# Editing a nanobody against BPP1723

The target was the UPF0225 protein BPP1723 from Bordetella parapertussis.

Target sequence: MKKPPSSPAACPCGKPRAYPDCCGRWHAGALFLQAPDAESLMRSRYSAFVLDQLDYLLQTWHPDTRPSELEPNAADVKWLGLQIKASQQQDDTHATVEFVARLRQAGRATRLHELSRFVKEEQRWYYVDGDIR

Starting nanobody, numbered sequentially along the chain: QLQLVESGGGLVQAGGSLRLSCTASGSYDAMGWFRQGPGKEREFVAYIRNFDGTTYYADSVKGRFTISRDNAKNTLYLQMNSLKSEDTAVYYCAAGNTTRPDKPDVWGKGTRVTVSS

Predicted complex (target, then binder):
């Protein structure tokens, strides 16, 4: 009886913490949608892409820039990781996060390098848009 | 030389369907469709990000048009259903490196769609 439910998997966002103690905190439960800053939100959105948590992605997208549709991962998509390159808060309600994310599909690796913009409205951070580098 | 090549345009009766294709000679982070009707300015139709598959649609086409991409063929599609006379336009494939469809970097030559009543 000493074995816990299987060891919690490491968080997809790349921090050396188990998912429930990392991005999982923002994906469900008492702190749902309440990532405390733009970097935490960015990491939680990456993890949501990995885990097909589409509702979380849509609810953390700013309403002005939210996409019309978002589809789950195709069966052959493998997410390869996230690297945060910089995180900067310009004022109490505006921040940016620069990151690189990678995935593999159809035998090809694809890299996304983005400088993403985030805003805080009504006590919550939202992803707005970004510049792809 | 990087290029976007459209195909699939033609004459179709109102209520009908067409599928447009656009083959890219290179990789872009996002691709989409714009159109220019007779005497009108070029307007946004639909857009898809390659990395995460997010899609955007102009209000005038929501529910009738579907954008998709086949990464293996490096080809963008626009499925147009329930066509109306106001959909008559030259349709342009476009590509860019931004998460918004405001200003694509590269344009195709266009393919004409005519919807007759």
């Amino acid at each position: 009886m000493k074995k816990p439910p299987s060891s919690p998997a490491a968080c997809p966002c790349g921090k050396p913490r188990a998912y429930p103690d990392c991005c999982g905190r923002w994906h469900a439960g008492a702190l749902f949608l309440q990532a405390p800053d733009a970097e935490s939100l960015m990491r939680s959105r990456y993890s949501a892409f990995v885990l097909d948590q589409l509702d979380y992605l849509l609810q953390t997208w700013h309403p002005d820039t939210r996409p019309s549709e978002l589809e789950p991962n195709a069966a052959d998509v493998k997410w390869l990781g996230l690297q945060i390159k910089a995180s900067q808060q310009q004022d109490d309600t505006h921040a940016t996060v620069e990151f690189v994310a990678r995935l593999r599909q159809a035998g090809r690796a694809t890299r996304l390098h983005e400088l993403s913009r985030f805003v805080k409205e009504e006590q919550r951070w939202y992803y707005v848009d970004g510049d792809i580098r | 030389q990087l290029q976007l090549v459209e195909s699939g345009g033609g004459l179709v009766q109102a209520g009908g369907s067409l599928r447009l294709s656009c083959t890219a000679s290179g990789s872009y982070d996002a691709m989409g469709w714009f159109r220019q009707g007779p005497g009108k300015e070029r307007e946004f139709v639909a857009y898809i990000r390659n990395f995460d598959g997010t899609t955007y649609y102009a209000d005038s086409v929501k529910g009738r048009f579907t954008i998709s991409r086949d990464n293996a063929k490096n080809t963008l599609y626009l499925q147009m259903n329930s066509l109306k006379s106001e959909d008559t336009a030259v349709y342009y494939c476009a590509a860019g490196n931004t998460t918004r469809p405001d200003k694509p970097d590269v344009w195709g030559k266009g393919t004409r769609v005519t919807v007759s009543s």

All structures and effects on binding were computed from predicted complexes, and none was measured.

## CDR2 and the target surface facing it

The first mutant combined T54R and T55Y in CDR2, and the modelled interface improved greatly. The starting nanobody could not be placed reliably on the target. Now its Arg54 lay against target Trp61 and Pro67, while its Tyr55 paired backbones with the target loop at Ser68 and Glu69. The tyrosine also rested on Glu69 and Glu71 and hydrogen-bonded to the latter. Longer side chains probably reached surface that threonine could not, though this mutant did not separate their contributions. It became the working design.

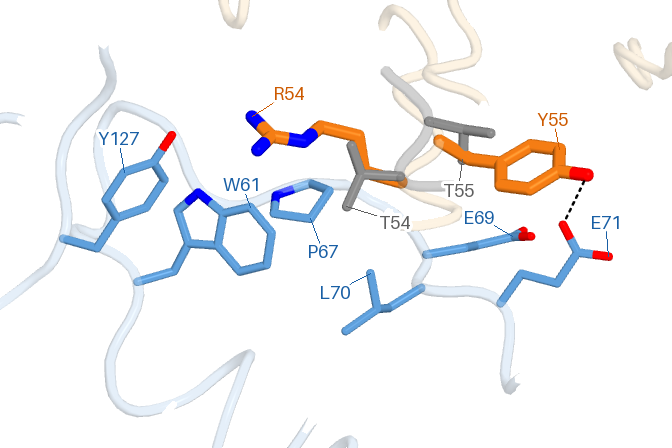
T54R and T55Y are shown near target Trp61, Pro67, Glu69 and Glu71, with old side chains gray, new ones orange and target residues blue. The close-ups each come from a single predicted structure, whose polar contacts are dashed; the text follows the consensus of the predictions, so the two can differ.

F51M, in the same CDR, was predicted to diminish binding and was dropped. The binder's Phe51 had covered Trp79, Ala101, Leu103, Thr110 and Leu112 on the target's strands, whereas methionine reached only Thr110 and Leu112. A broad, rigid ring seemed to suit this largely hydrophobic patch better than a flexible chain.

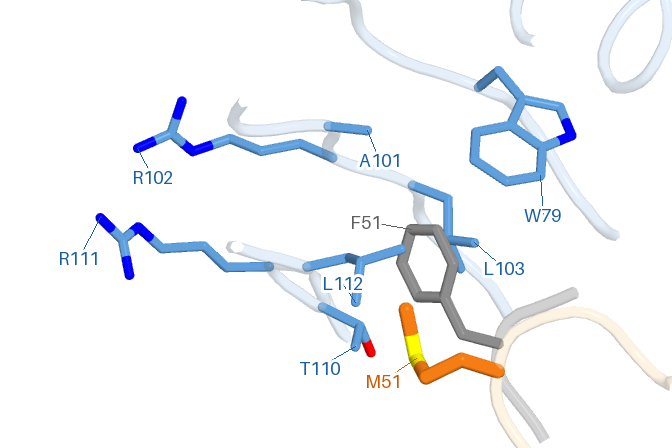
F51M is shown with target Trp79, Leu103, Thr110 and Leu112.

G53S with R54T was predicted to be neutral, leaving the working design unchanged. The binder's Ser53 preserved glycine's main-chain hydrogen bond to target Glu71, and its Thr54 still met Trp61 and Pro67 while adding Leu70. With Ser53 and Tyr55 present, the arginine appeared dispensable.

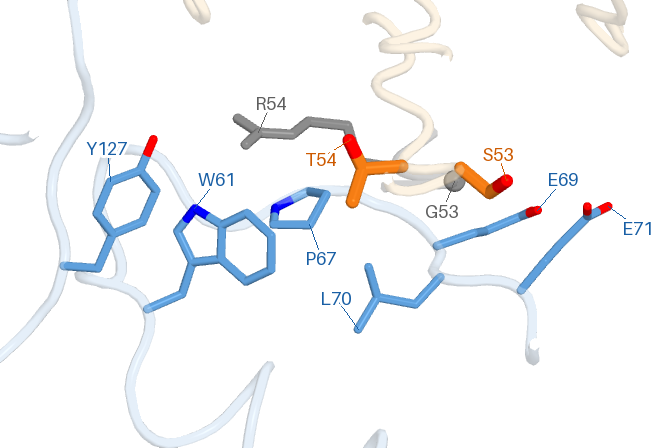
G53S and R54T appear beside target Trp61, Pro67, Leu70 and Glu71.

## CDR3, CDR1 and the target's C-terminal strand

The CDR3 edits N97S and K103G brought a large predicted loss and were discarded. The binder's Asn97 had only grazed target Ile132, and its Lys103 had no consistent partner, yet the mutant had no dependable placement. Those contacts did not explain the result, although glycine may have loosened the loop.

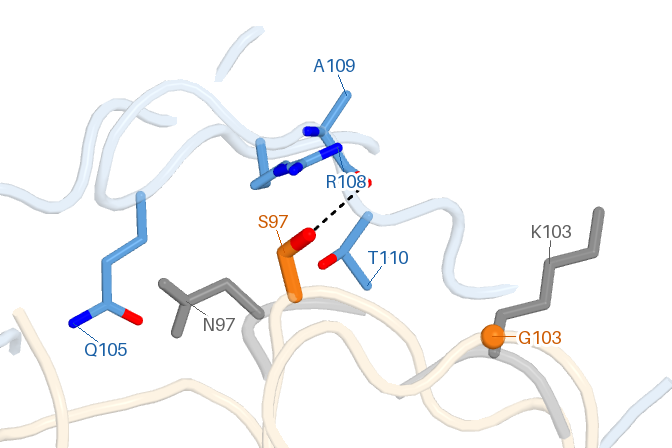
N97S and K103G are shown with target Gln105, Arg108 and Thr110, the old binder overlaid on the new pose.

R100K, also in CDR3, was predicted to boost binding and entered the working design. Like arginine, the binder's Lys100 lay against target Asp129 and formed a salt bridge with it. The only new feature was the nearby positive charge of target Arg117, so the contacts offered no clear reason for the gain.

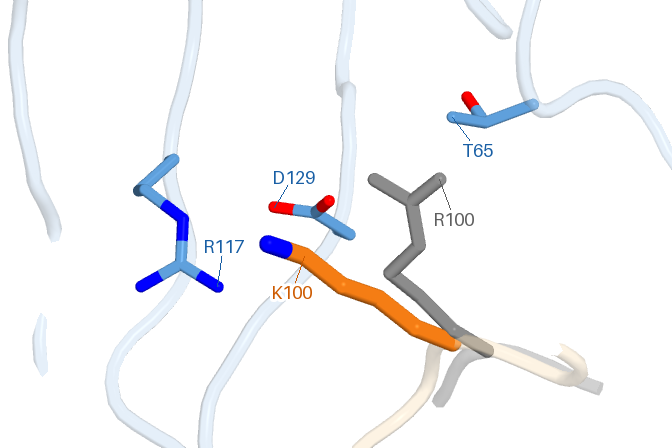
R100K is drawn with target Thr65, Arg117 and Asp129.

With D29S in CDR1 and K103R in CDR3, the modelled interface deteriorated, and neither edit was kept. Neither binder position had held a steady contact, and afterwards Ser29 merely brushed target Ile132. Farther away, binder Tyr55 lost its packing on target Glu69 and its hydrogen bond to Glu71, suggesting an indirect cost.

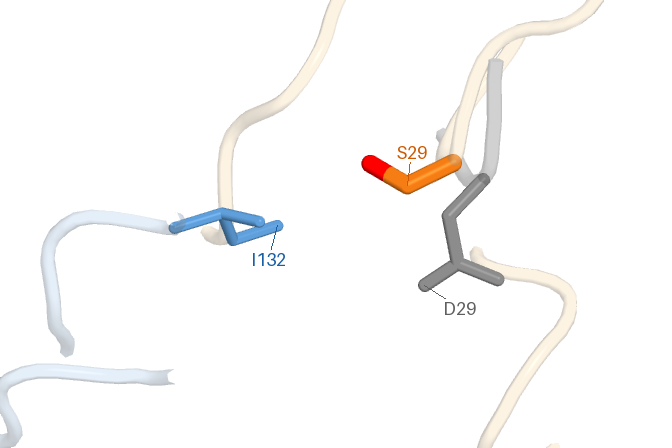
D29S is shown beside target Ile132.

## Around the target's Pro67 to Asn73 loop

Pairing R54T with K103R was predicted to be deleterious, so the working design stood. Binder Thr54 retained target Trp61 and Pro67 but lacked the hydrogen bond to Tyr127 that Arg54 made in the working design, while binder Arg103 found no partner. The nanobody's Arg49 took up a bond to Tyr127, but packing was lost at target Leu112, Glu69 and Gly130, which may have outweighed it.

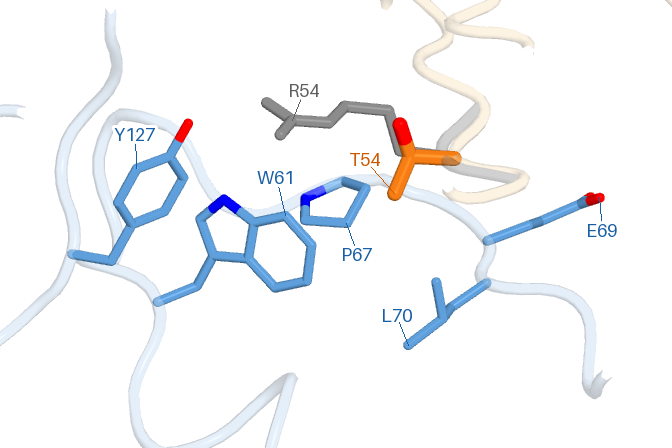
R54T appears with target Trp61, Pro67 and Tyr127.

A mutant carrying D29S, R54T and Y55T was predicted to diminish binding sharply and was set aside. Binder Thr55 kept the backbone pairing with target Ser68 and Glu69, but not the ring's packing or the bond to Glu71. Also gone were the binder's links from position 54 to Tyr127, Gly53 to Glu71 and Lys100 to Asp129. New contacts, including Ser29 on target Ile132, apparently could not compensate.

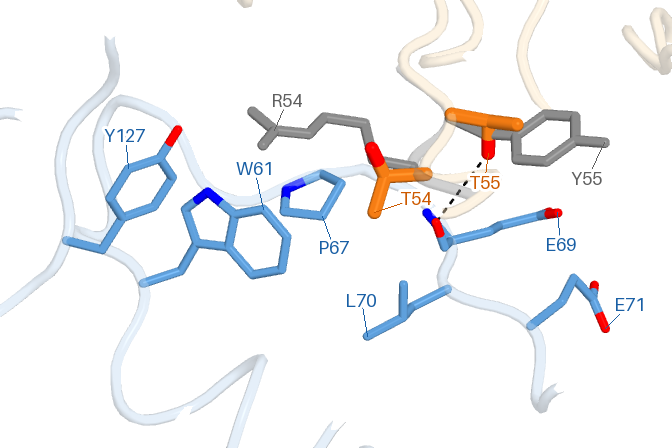
R54T and Y55T are shown with target Trp61, Pro67, Glu69 and Glu71.

Y55H alone gave a predicted loss and was not retained. Histidine preserved tyrosine's contacts with the acidic target loop and even added a hydrogen bond to Glu69, so the local contacts did not account for the outcome. Elsewhere, binder Phe51 and Lys100 stopped packing against target Thr110 and Asp129, respectively, perhaps reflecting a small change in seating.

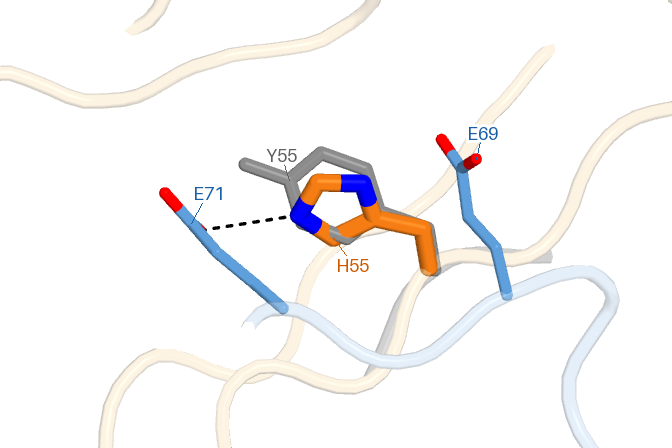
Y55H is drawn beside target Glu69 and Glu71.

Y55T, K100R and K103R together produced a slight predicted gain, and all were carried into the working design. The nanobody shifted on the target. Its Thr55 let go of the loop that tyrosine had held, and its Arg103 remained without a steady partner. Binder Arg100 kept the Asp129 salt bridge, reached Thr65 and avoided lysine's close approach to Arg117.

In this pose, binder Phe51 gained a backbone hydrogen bond to target Thr110 and contact with Arg111, and binder Asp29 settled against Ile132, while binder Arg49 lost its salt bridge to Glu114. It looked like a trade across the whole interface, attributable to no single edit.

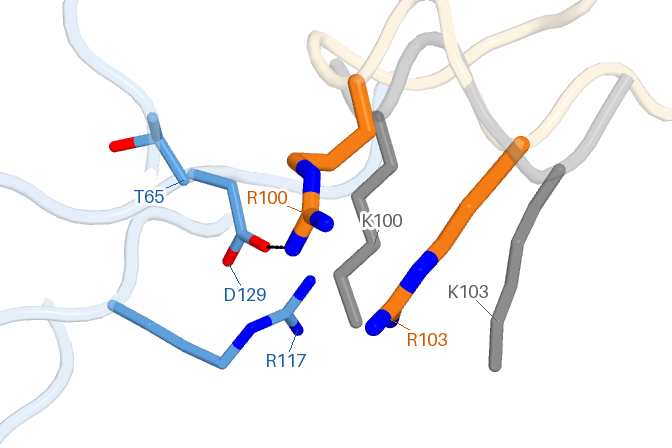
K100R and K103R are shown with target Thr65, Arg117 and Asp129.

R54T by itself made the modelled interface deteriorate severely, and arginine stayed. In the shifted pose, binder Arg54 had lain on target Phe49 and hydrogen-bonded to Asn73 and the Glu71 backbone. With threonine, no convincing complex emerged. Arginine's reach and hydrogen-bond donors probably mattered more now that the neighboring Tyr55 was absent.

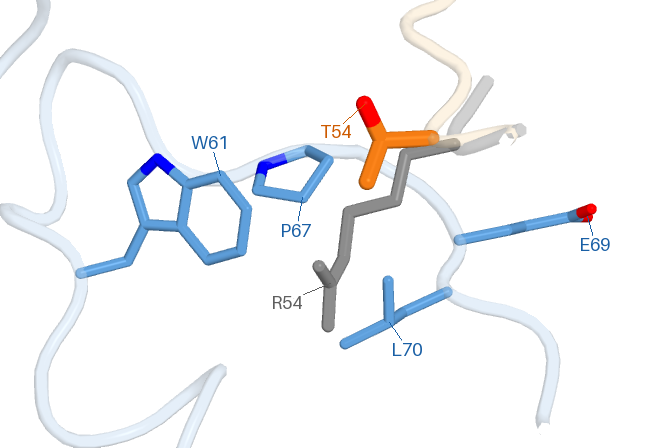
R54T appears with target Trp61, Pro67, Glu69 and Leu70, the old binder superposed on the new pose.

The CDR2 combination R49L, N50L and R54T was predicted to be strongly deleterious and was rejected. Binder Arg49 had made only glancing contact with target Leu112, Glu114 and Ile132, as had binder Asn50 with Thr110. The mutant had no well-defined binding mode, but since R54T alone did the same, little could be inferred about the leucines.

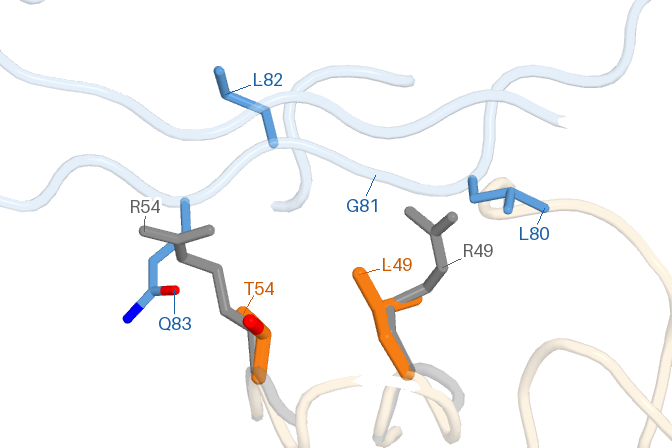
R49L and R54T are drawn with target Leu80, Gly81, Leu82 and Gln83, the old binder overlaid on the new pose.

## The target's strands and their margins

D29S with D52T caused a large predicted loss, and both aspartates stayed. Binder Asp29 had rested on target Ile132, while binder Asp52 only skimmed Leu103 and Gln105. Such light contacts did not readily explain why the mutant's placement became uncertain. An effect on loop shape or overall charge was possible.

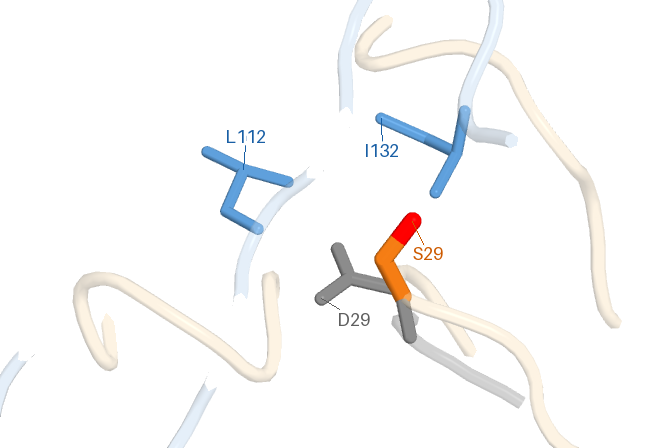
D29S is shown near target Leu112 and Ile132.

F51M plus R54Y was predicted to diminish binding greatly and went no further. The edits removed both the binder's ring on the target patch around Trp79 and Leu112 and its arginine bonded to Glu71 and Asn73, leaving no reliable pose. Either might have contributed, since replacing Phe51 or Arg54 alone had already brought predicted losses.

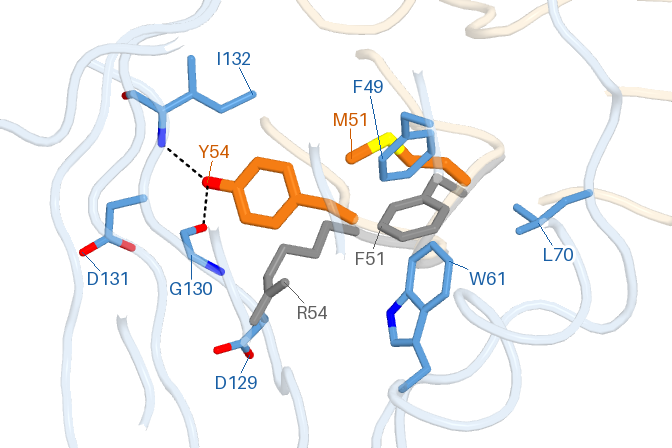
F51M and R54Y appear with target Phe49, Trp61, Leu70 and Ile132, the old binder laid over the new pose.

For D52Q with R100K, the modelled interface deteriorated markedly, and the working design was unchanged. Binder Asp52 had been peripheral, whereas binder Arg100 had engaged target Thr65 and Asp129. The mutant could not be positioned with confidence. Because lysine had been favored earlier, the cause could have been the glutamine, or a different preference at position 100 in the shifted pose.

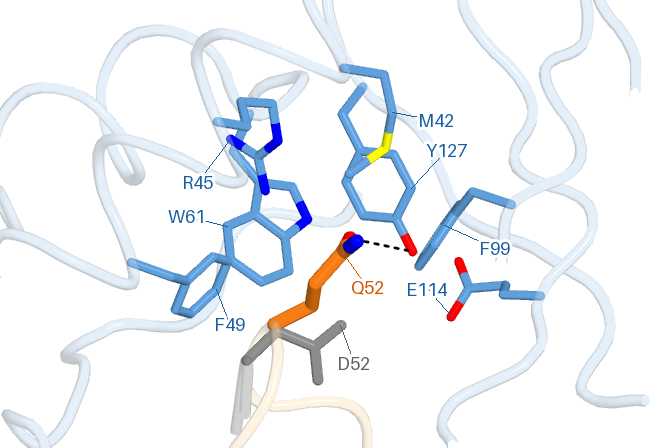
D52Q is shown with target Arg45, Phe49, Trp61 and Glu114, the old binder superposed on the new pose.

Combining D29S and D52T with P104A in CDR3 gave a large predicted loss, and none of the edits was kept. Binder Pro104 had no lasting contact with the target, and the mutant again lacked a trustworthy placement. D29S and D52T had already had that effect without P104A, so the alanine offered no rescue, and its own influence could not be judged.

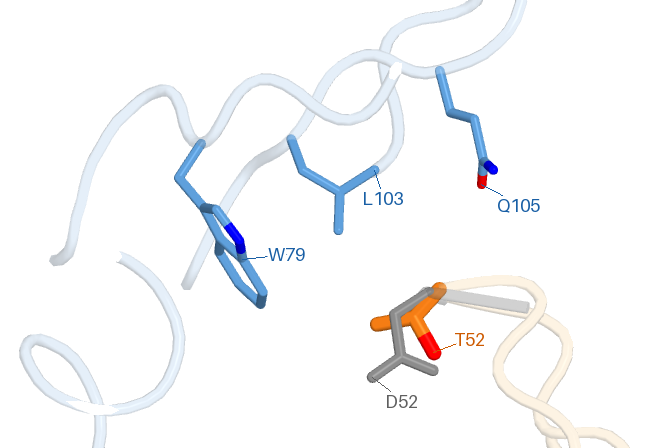
D52T appears beside target Trp79, Leu103 and Gln105.

T99F and R100T in CDR3 were predicted to be highly deleterious and were dropped. Binder Thr99 had hydrogen-bonded to target Tyr127 and the Gly130 backbone while fitting against Gly130 and Ile132. Phenylalanine is bulkier and has no hydroxyl, and threonine at 100 could not form the Asp129 salt bridge. Either change might explain why no credible complex remained.

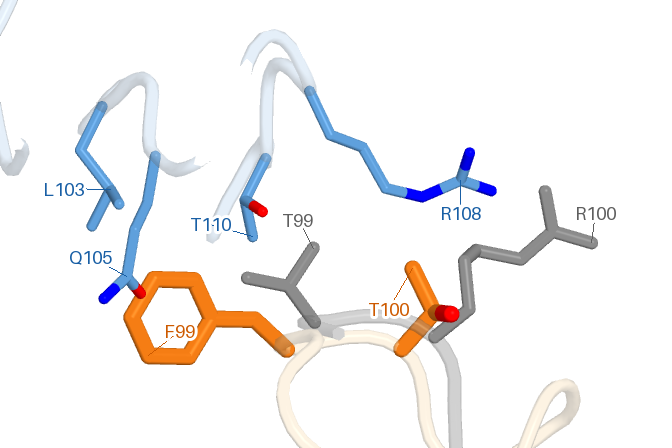
T99F and R100T are drawn with target Leu103, Gln105, Arg108 and Thr110, the old binder overlaid on the new pose.

Y28T in CDR1, together with D52T and R54T, was predicted to be neutral and was not adopted. Binder position 28 had no steady contact before or after, but the pose moved. The nanobody's Thr52 took over target Phe49 from Arg54, its Thr54 met Trp61 and Pro67, and its Gly53 and Thr55 paired backbones with Glu71 and Ser68. This alternative seating apparently offset the loss of arginine's hydrogen bonds and of a salt bridge from binder Lys62 to target Glu69.

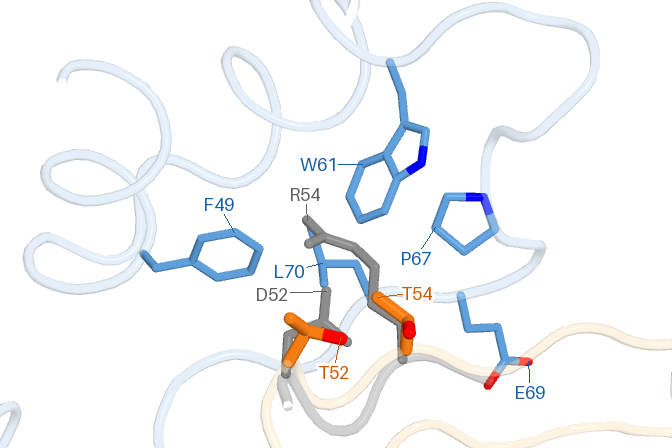
D52T and R54T are shown with target Phe49, Trp61, Pro67 and Glu69, the old binder superposed on the new pose.

## What the target asks of a binder

The best design overall came from the Y55T, K100R and K103R mutant. Since positions 55 and 100 had reverted, it differed from the start only by T54R and K103R. Its modelled interface was far better than the starting one, though predicted with only moderate confidence.

Final sequence: QLQLVESGGGLVQAGGSLRLSCTASGSYDAMGWFRQGPGKEREFVAYIRNFDGRTYYADSVKGRFTISRDNAKNTLYLQMNSLKSEDTAVYYCAAGNTTRPDRPDVWGKGTRVTVSS

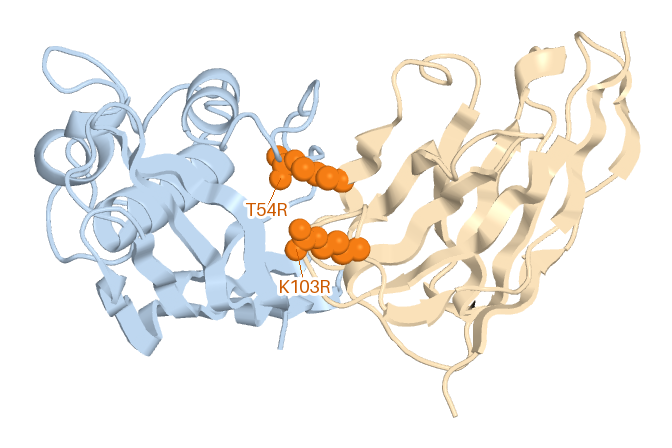
The final complex is shown with the target pale blue, the binder pale orange and the side chains changed by T54R and K103R as orange spheres.

The predictions favored an aromatic ring at binder position 51, spread over target Trp79, Leu103 and Leu112. In the final pose they favored arginine at 54, reaching target Phe49, Glu71 and Asn73. Threonine matched it only alongside certain other edits. Tyrosine at 55 was preferred to histidine in the earlier pose but was not needed in the final one.

In CDR3, the favored design held the target's C-terminal strand through Asn97, Thr98 and a small, hydroxyl-bearing Thr99, with a positive side chain at 100 facing target Asp129. Binder Arg103 made no steady contact, and its contribution was never isolated.

The predictions argued against methionine at 51, shortening Arg54 alone, and combining bulk at 99 with loss of charge at 100. They also advised caution at lightly contacting binder positions such as 29, 52 and 97, where combined edits often unsettled the whole modelled complex.